# Reading a Basic, Glycine-Rich Surface: A Nanobody Against a Bacterial Peptidase Inhibitor

The target is a peptidase inhibitor from Streptomycetaceae, and the binder is a nanobody. The site poses a mixed problem. Arginines and a lysine bring positive charge, which invites acidic partners. Between them run glycine-rich stretches with few side chains to grip and much exposed backbone, alongside small nonpolar patches. A binder must therefore satisfy charge, backbone hydrogen bonds and greasy contacts within one footprint.

Everything told here is computed, structures and outcomes alike: the verdicts rest on a model's own judgment of the interface, and nothing was measured.

Target sequence: MTTGFFGAALALAPAAQAGAASATGYDNCASGWICFYSEKDGGGQKCQWSGNSTDTRSQCSWMRAGTNTRSVYNHTGSRFHYYHGINYTNRIGSTTAGNRGNLAGTYTIGSLCAGSCPG

Starting nanobody: QVQLQQSGGGLVQAGGSLRLSCAASGRISSDYDFGWFRQAPGKEREFVGGITWGSTIPTYADSVRGRFTISRDDAKATVYLQMNSLKPEDTAVYYCATINIDTDDLLEGGKFIWGQGTQVTVSS

A model of the two together, with the target as the first chain:
Amino acid sequence: MTTGFFGAALALAPAAQAGAASATGYDNCASGWICFYSEKDGGGQKCQWSGNSTDTRSQCSWMRAGTNTRSVYNHTGSRFHYYHGINYTNRIGSTTAGNRGNLAGTYTIGSLCAGSCPG
Amino acid sequence: QVQLQQSGGGLVQAGGSLRLSCAASGRISSDYDFGWFRQAPGKEREFVGGITWGSTIPTYADSVRGRFTISRDDAKATVYLQMNSLKPEDTAVYYCATINIDTDDLLEGGKFIWGQGTQVTVSS
Repeated sequence: MTTGFFGAALALAPAAQAGAASATGYDNCASGWICFYSEKDGGGQKCQWSGNSTDTRSQCSWMRAGTNTRSVYNHTGSRFHYYHGINYTNRIGSTTAGNRGNLAGTYTIGSLCAGSCPG
Repeated sequence: QVQLQQSGGGLVQAGGSLRLSCAASGRISSDYDFGWFRQAPGKEREFVGGITWGSTIPTYADSVRGRFTISRDDAKATVYLQMNSLKPEDTAVYYCATINIDTDDLLEGGKFIWGQGTQVTVSS
């Protein structure tokens, strides 16, 4: 059937667009990516990176709009540090490789750094 | 090894203001993040706002943005929560907490060090 959900039954209606409503939990965070979510439990809007970013707001529309990040899944092999400012300024916190969950607060993120990072 | 001692709090009428203090002892560095949390009776603990020890840019929960202000005095190793325009729904036990963000994840259930808590009561 048509697009919307792969493996759907025989008759596919025009695809329901995969989006925030279909992103329940962290299933849409593939190996090799760190994923940030605008709602708890891997919900809401997602943006993702496979490496450092000096300016996440230029790359992620809801972060640019000032929307708080509420959950994270670090599906990479390195600890990621996340910062309020661009260019690794005003460090907020970190998440170890393979870990995920709700951030202990609400934060606006401006940059990301994997591994050995400025404090 | 880090310990947090809270002060401030009390009873205030709606529209009033209070200032909470959270003094850290032990070795503090830019590796620590600080947060203010609150827990009302029968509710889960919720984030109020936070600041990294090496930063002057705090973050806030939406419910308090524009009314609460976090600041820091590095010489006294103290973080403050200035609460203005208080409402009855701000009534809660307020906690400060800190975590080493190089070694521990900034996640719910993380290895936070908690202050003892202080009651804030806002009468209508």

Numbering runs sequentially along each chain as shown, not by an antibody scheme.

In the starting model, the binder's CDR3 does much of the work. Its D102 and D105 form salt bridges with the target's R91 and R79, and its E108 forms one with K40. Its I101, L106 and L107 supply nonpolar packing. D31 in CDR1 also pairs with R91, while CDR2 residues reach N90, R91 and T106.

## CDR3 beside R91 and R79

The first variant carried the swap D104G. In the starting design, binder residue D104 made only slight contact with the target's R79 and S94. It is D104G whose consequences for binding are reported here: binding was predicted to worsen greatly, and the working design stayed as it was. The model found no reliable placement for G104. So large a fall is not explained by such slight contacts; glycine's added backbone flexibility may have loosened the loop.

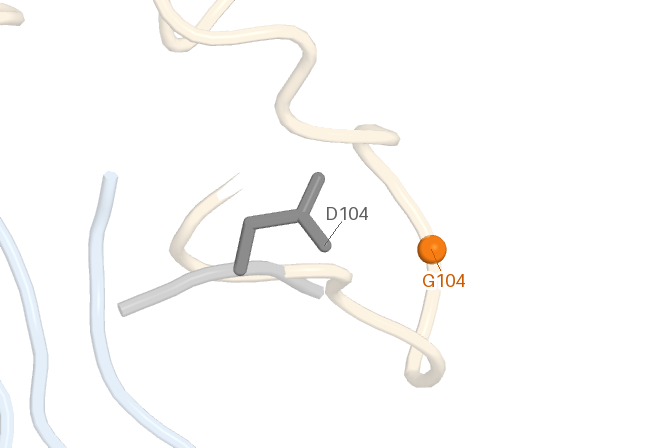
Close-up of D104G laid onto the earlier design's pose, with the old side chain in gray and the new residue in orange; no target residue, which would be blue, is close enough to be drawn. Throughout, dashed lines are the polar contacts of just the one model drawn; the text goes by what most predictions agree on, which may be fewer bonds.

The next variant joined I101L to D102Y. Binder residue I101 packed against R91 and G93 and made a backbone hydrogen bond to S94, while D102 held a salt bridge with R91. In this binder, the paired swaps were predicted to reduce binding severely, so neither was carried forward. No dependable pose emerged for either new residue. Tyrosine has no negative charge to offer R91, which may have contributed, but the two swaps cannot be separated.

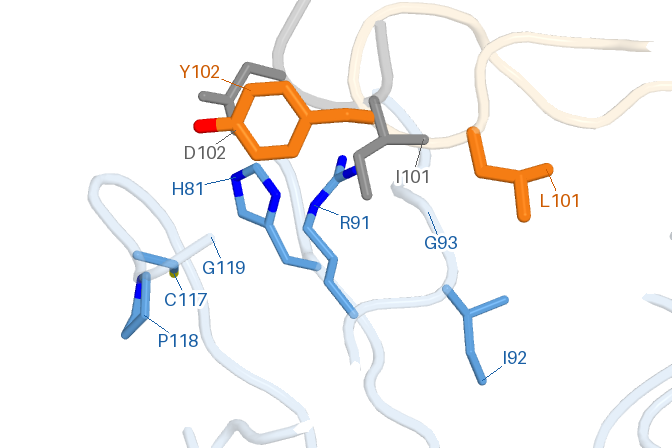
Close-up of I101L and D102Y, with target residues H81, R91, I92, G93, C117, P118 and G119 drawn.

I101L then appeared with D102E, replacing the same packing, backbone bond and salt bridge. Introduced into the binder, the pair gave an affinity that was predicted to be badly compromised, and the working design was kept. Again the model could not place the new residues with confidence. Glutamate keeps the negative charge but is longer than aspartate, so reach may matter as well as charge. I101L remains an equally possible cause.

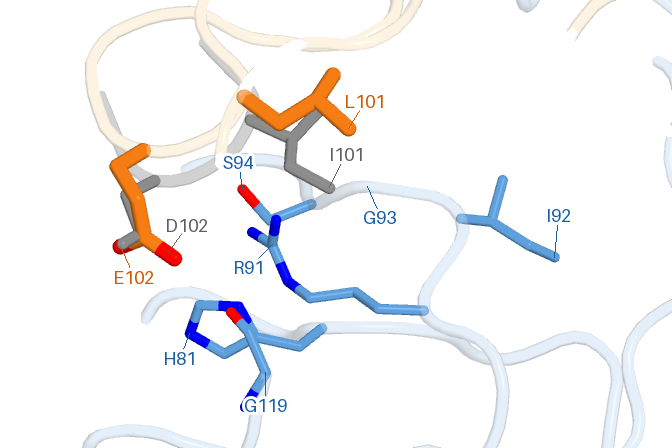
Close-up of I101L and D102E, with target residues H81, R91, I92, G93, S94 and G119 drawn.

T103R changed a binder threonine that came only lightly near the target's R79. It is T103R whose effect is reported here: predicted binding worsened greatly, and the swap was dropped. R103 had no trustworthy placement. A likely reason is that it brings a second positive charge close to R79.

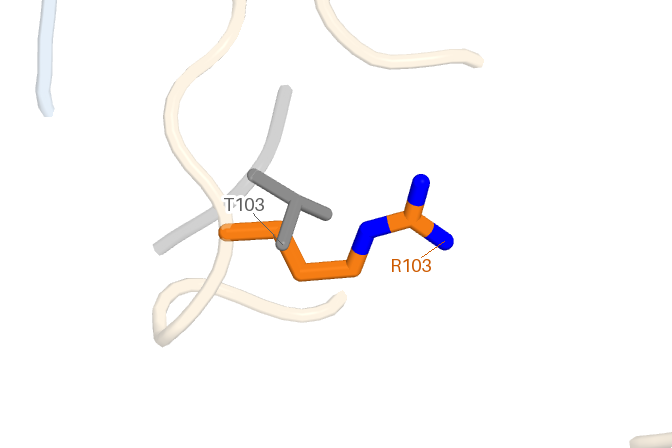
Close-up of T103R laid onto the earlier design's pose, with no target residue close enough to be drawn.

## CDR1 facing I92 and Y107

The swap D33I lay in CDR1, where the binder's D33 made light contact with the target's I92 and Y107. In this binder, D33I was predicted to improve binding plainly, and it became part of the working design. I33 touched the same two residues just as lightly. Elsewhere, T52 lost its hydrogen bond to the backbone of R91, and L106 lost its packing on A104. The listed contacts therefore do not account for the gain; a nonpolar side chain may simply suit these neighbors better than a charged one.

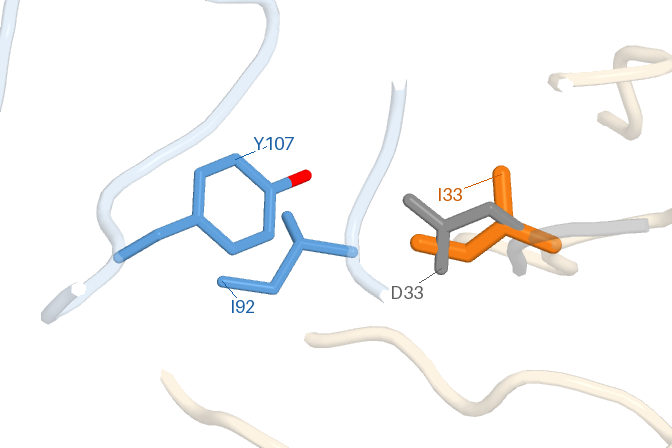
Close-up of D33I, with target residues I92 and Y107 drawn.

## CDR3 from R91 to K40

With I33 in place, the next variant combined D104E and L107V. D104 still had only slight contact with R79 and S94, while L107 packed on G101 and L103. Introduced into the binder, the pair gave an affinity predicted to be severely compromised, and I33 remained the only accepted change. E104 gained a backbone hydrogen bond to S94, but V107 packed on G101 alone. Valine's smaller side chain may have filled this spot less well, though E104 could also be responsible.

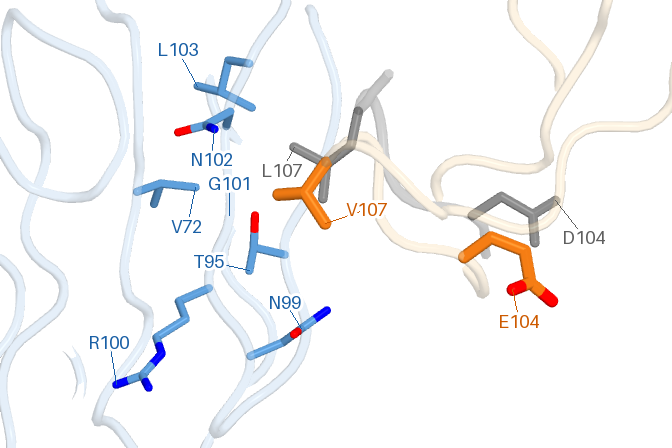
Close-up of L107V and D104E, with target residues V72, T95, N99, R100, G101, N102 and L103 drawn.

E108P replaced a binder residue with several roles: a salt bridge with K40, and both packing and a backbone-to-backbone hydrogen bond with N102. It is E108P whose consequences are reported here: binding was predicted to worsen greatly, leaving the working design unchanged. P108 was not placed reliably. Proline has no charge for K40 and no backbone N–H, so it probably could not replace what glutamate provided.

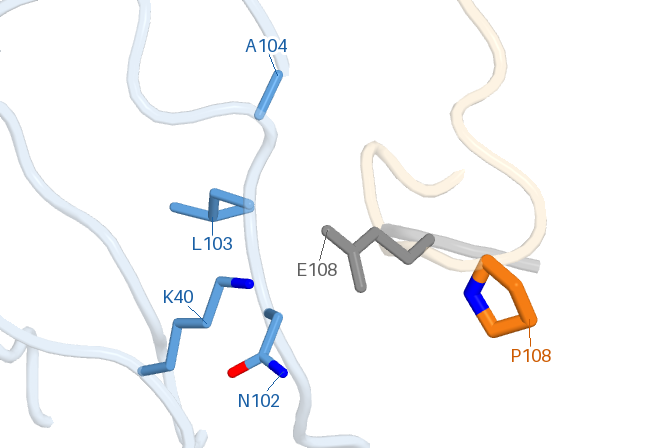
Close-up of E108P, with target residues K40, N102, L103 and A104 drawn.

The following variant paired D102R with L107V. At the outset, D102 formed its salt bridge with R91, and L107 packed on G101 and L103. In this binder, the combination was predicted to reduce binding drastically, and it was set aside. R102 made a backbone hydrogen bond to R79 but sat near R91 with the same charge, and the salt bridge from the binder's D31 to R91 disappeared. V107 packed on G101 and N102. Repulsion between the arginines is a plausible cause, but L107V shares the doubt.

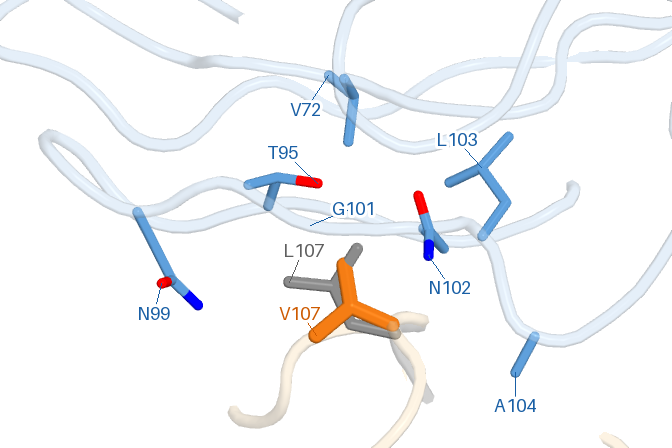
Close-up of L107V from the variant that also carried D102R, with target residues V72, T95, N99, G101, N102, L103 and A104 drawn.

## CDR1 at the edge of R91

S30P altered a CDR1 serine that, in the working design, made only faint contact with R91. Introduced into the binder, S30P gave an affinity predicted to be essentially conserved, and S30 was retained. P30 had no lasting contact with the target, while T52 regained a hydrogen bond to the backbone of R91. Perhaps little changed because the serine had contributed little in this pose.

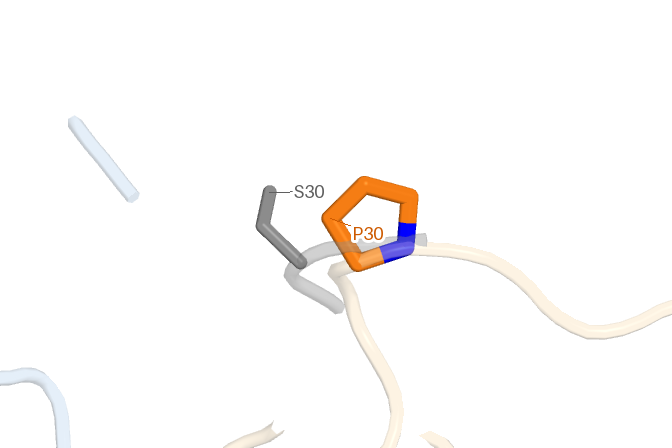
Close-up of S30P, with no target residue close enough to be drawn.

## CDR3 over G101 and L103

L107N acted alone on the leucine that packed against the target's G101 and L103. It is L107N whose effect is reported here: predicted binding worsened greatly, and L107 was kept. The model gave N107 no convincing pose. Asparagine's polar side chain is probably a poor substitute for leucine at a nonpolar contact.

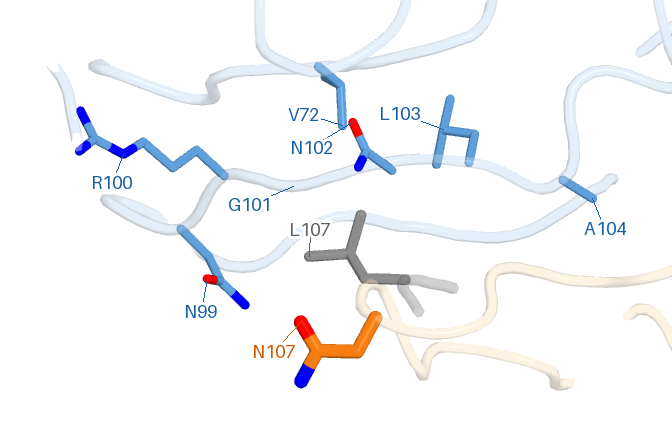
Close-up of L107N, with target residues V72, N99, R100, G101, N102, L103 and A104 drawn.

## CDR2 beside R91

T52V changed a CDR2 threonine that lay lightly against R91 in the working design. In this binder, T52V was not predicted to alter binding appreciably, and T52 stayed. V52 brushed R91 and I92, while S30 regained a backbone hydrogen bond to R91. Valine is close to threonine in size, which may explain why the swap was tolerated.

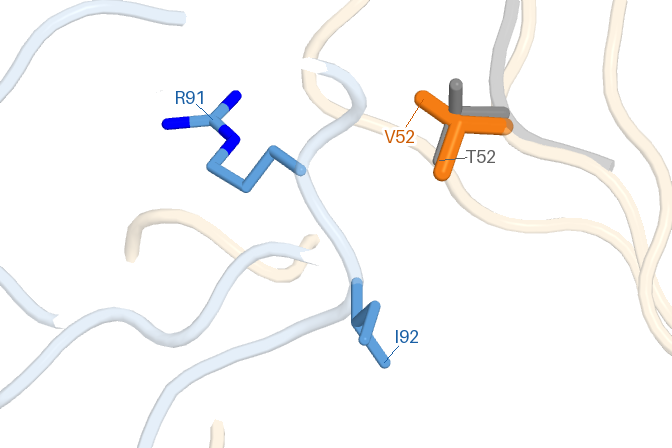
Close-up of T52V, with target residues R91 and I92 drawn.

## CDR1 facing Y107, with a change in CDR3

The next variant combined I33Y with N100D. I33 touched I92 and Y107 lightly, and N100 in CDR3 had no steady contact with the target. Introduced into the binder, the pair gave an affinity predicted to be plainly improved, and both swaps entered the working design. Y33 now packed on Y107 and hydrogen-bonded to it. S30 made a backbone hydrogen bond to R91, and T52 bonded to the backbones of R91 and I92. D100 still made no steady contact. Tyrosine's aromatic ring and polar hydroxyl offer a likely reason for the gain, but a contribution from D100 cannot be excluded.

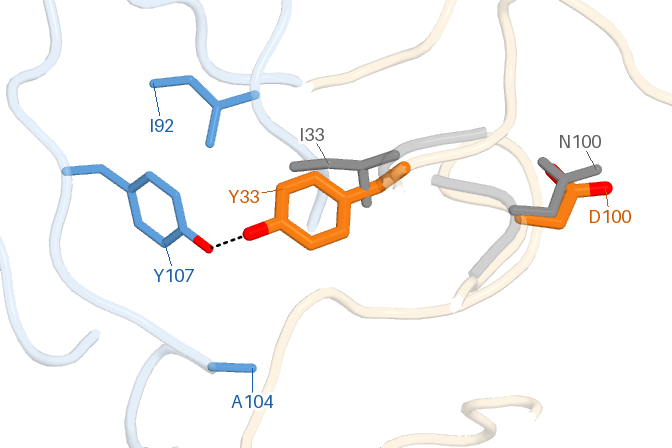
Close-up of I33Y and N100D, with target residues I92, A104 and Y107 drawn.

## The center of CDR3

L106P affected a binder leucine that packed on I92, G93, A104 and Y107 and made backbone-to-backbone hydrogen bonds with S94 and A104. It is L106P whose consequences are reported here: binding was predicted to worsen greatly, and the swap was not carried forward. P106 could not be placed dependably. Proline lacks a backbone N–H and has a smaller side chain than leucine, so it was probably unable to sustain this set of contacts.

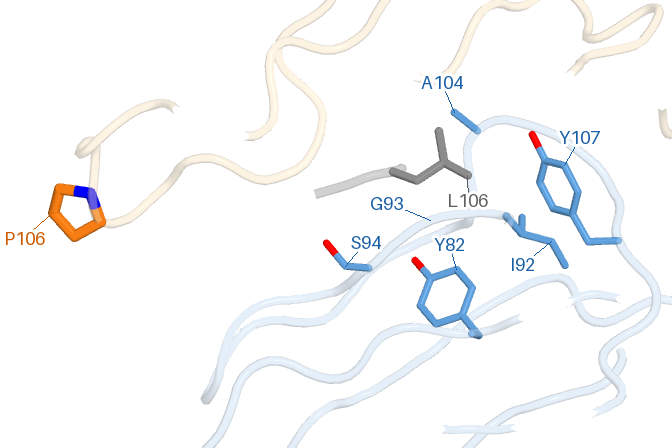
Close-up of L106P laid onto the earlier design's pose, with target residues Y82, I92, G93, S94, A104 and Y107 drawn.

I101T and L107A came together. I101 packed on R91 and G93 with a backbone hydrogen bond to S94; L107 packed on G101 and L103. In this binder, the pair was predicted to reduce binding severely, and both original residues remained. Neither replacement had a reliable pose. Each swap removes nonpolar bulk, a probable cause, although the share owed to each is unknown.

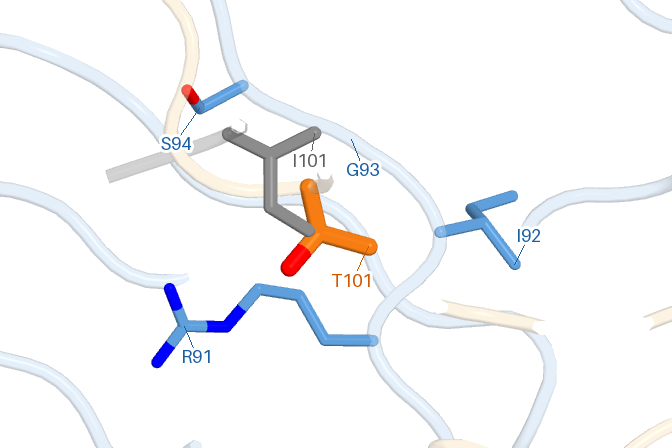
Close-up of I101T, with target residues R91, I92, G93 and S94 drawn.

The next variant joined I101L to L107V, altering the same two contact points. Introduced into the binder, the pair gave an affinity predicted to be greatly compromised, so the working design did not change. L101 preserved the packing on R91 and G93 and the backbone bond to S94. V107 packed on G101 and N102 instead of G101 and L103. S30 lost its backbone bond to R91, S55 its packing on N90, and T56 its backbone bond to N90. Because L101 kept its contacts, suspicion leans toward the shorter valine, without proof.

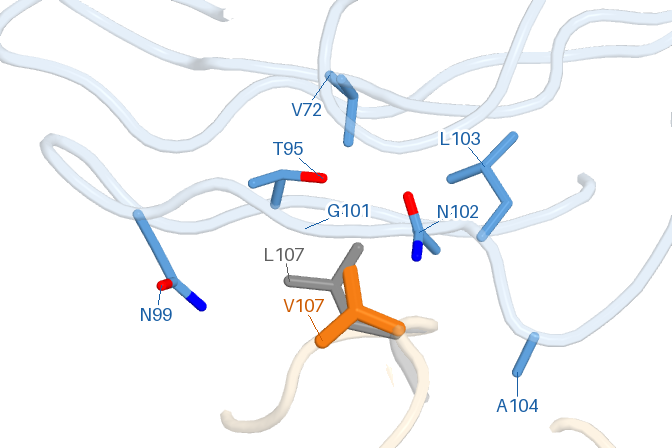
Close-up of L107V from the variant that also carried I101L, with target residues V72, T95, N99, G101, N102, L103 and A104 drawn.

L107E again changed the leucine on G101 and L103, this time alone. It is L107E whose effect is reported here: predicted binding worsened greatly, and L107 was retained. E107 kept only a backbone-to-backbone hydrogen bond with N102, and the whole pose shifted. Y33 left Y107 to pack on R91, S30 lost its bond to R91, and D104 gained packing on T96 and a hydrogen bond to its backbone. A charged side chain is probably ill suited to the nonpolar contact leucine had made.

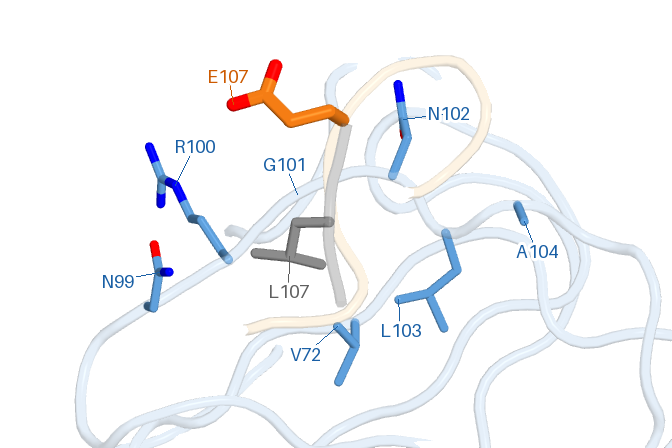
Close-up of L107E, with target residues V72, N99, R100, G101, N102, L103 and A104 drawn.

## The assembled interface

The best design overall was the one carrying Y33 and D100, predicted to bind far better than the starting nanobody.

Final design: QVQLQQSGGGLVQAGGSLRLSCAASGRISSDYYFGWFRQAPGKEREFVGGITWGSTIPTYADSVRGRFTISRDDAKATVYLQMNSLKPEDTAVYYCATIDIDTDDLLEGGKFIWGQGTQVTVSS

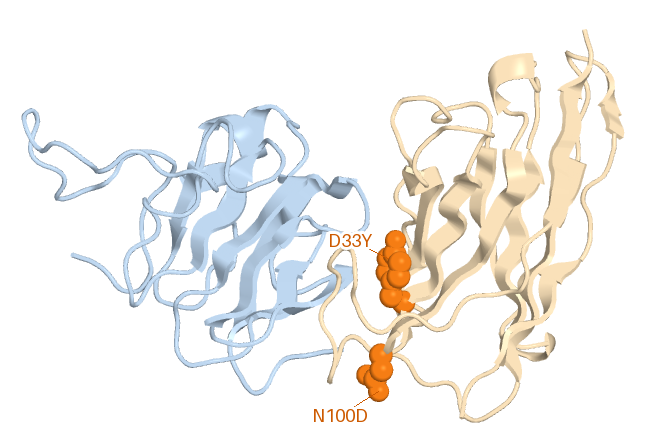
The whole final complex, with the target in pale blue, the binder in pale orange and the side chains that differ from the start shown as orange spheres.

## What this target wants from a binder

The predictions favor a CDR3 that combines nonpolar side chains with acidic ones. Position 107 gives the clearest lesson: leucine suits G101 and L103, while asparagine and glutamate each failed alone. Valine and alanine also fared badly, though only alongside other swaps. At 106, leucine is favored for its packing and backbone bonds, and at 108, glutamate for K40 and N102; proline is best avoided at both.

Near R91 and R79, the predictions favor acidic or small residues over added positive charge. T103R failed alone, and D102R failed with a partner. Aspartate at 102 looks valuable, but no replacement there was tested by itself. The same caution applies to isoleucine at 101. At 104, aspartate is preferred to glycine, while glutamate was tested only in company. D105, with its modelled salt bridge to R79, was never changed, so its importance remains an inference.

In CDR1, position 33 favors a nonpolar or aromatic residue over aspartate. Tyrosine gives the richest modelled contact with Y107, although its advantage over isoleucine was seen only together with N100D. Positions 30 and 52 appear more forgiving: S30P and T52V each left predicted binding about level, though both were tested before Y33 was in place.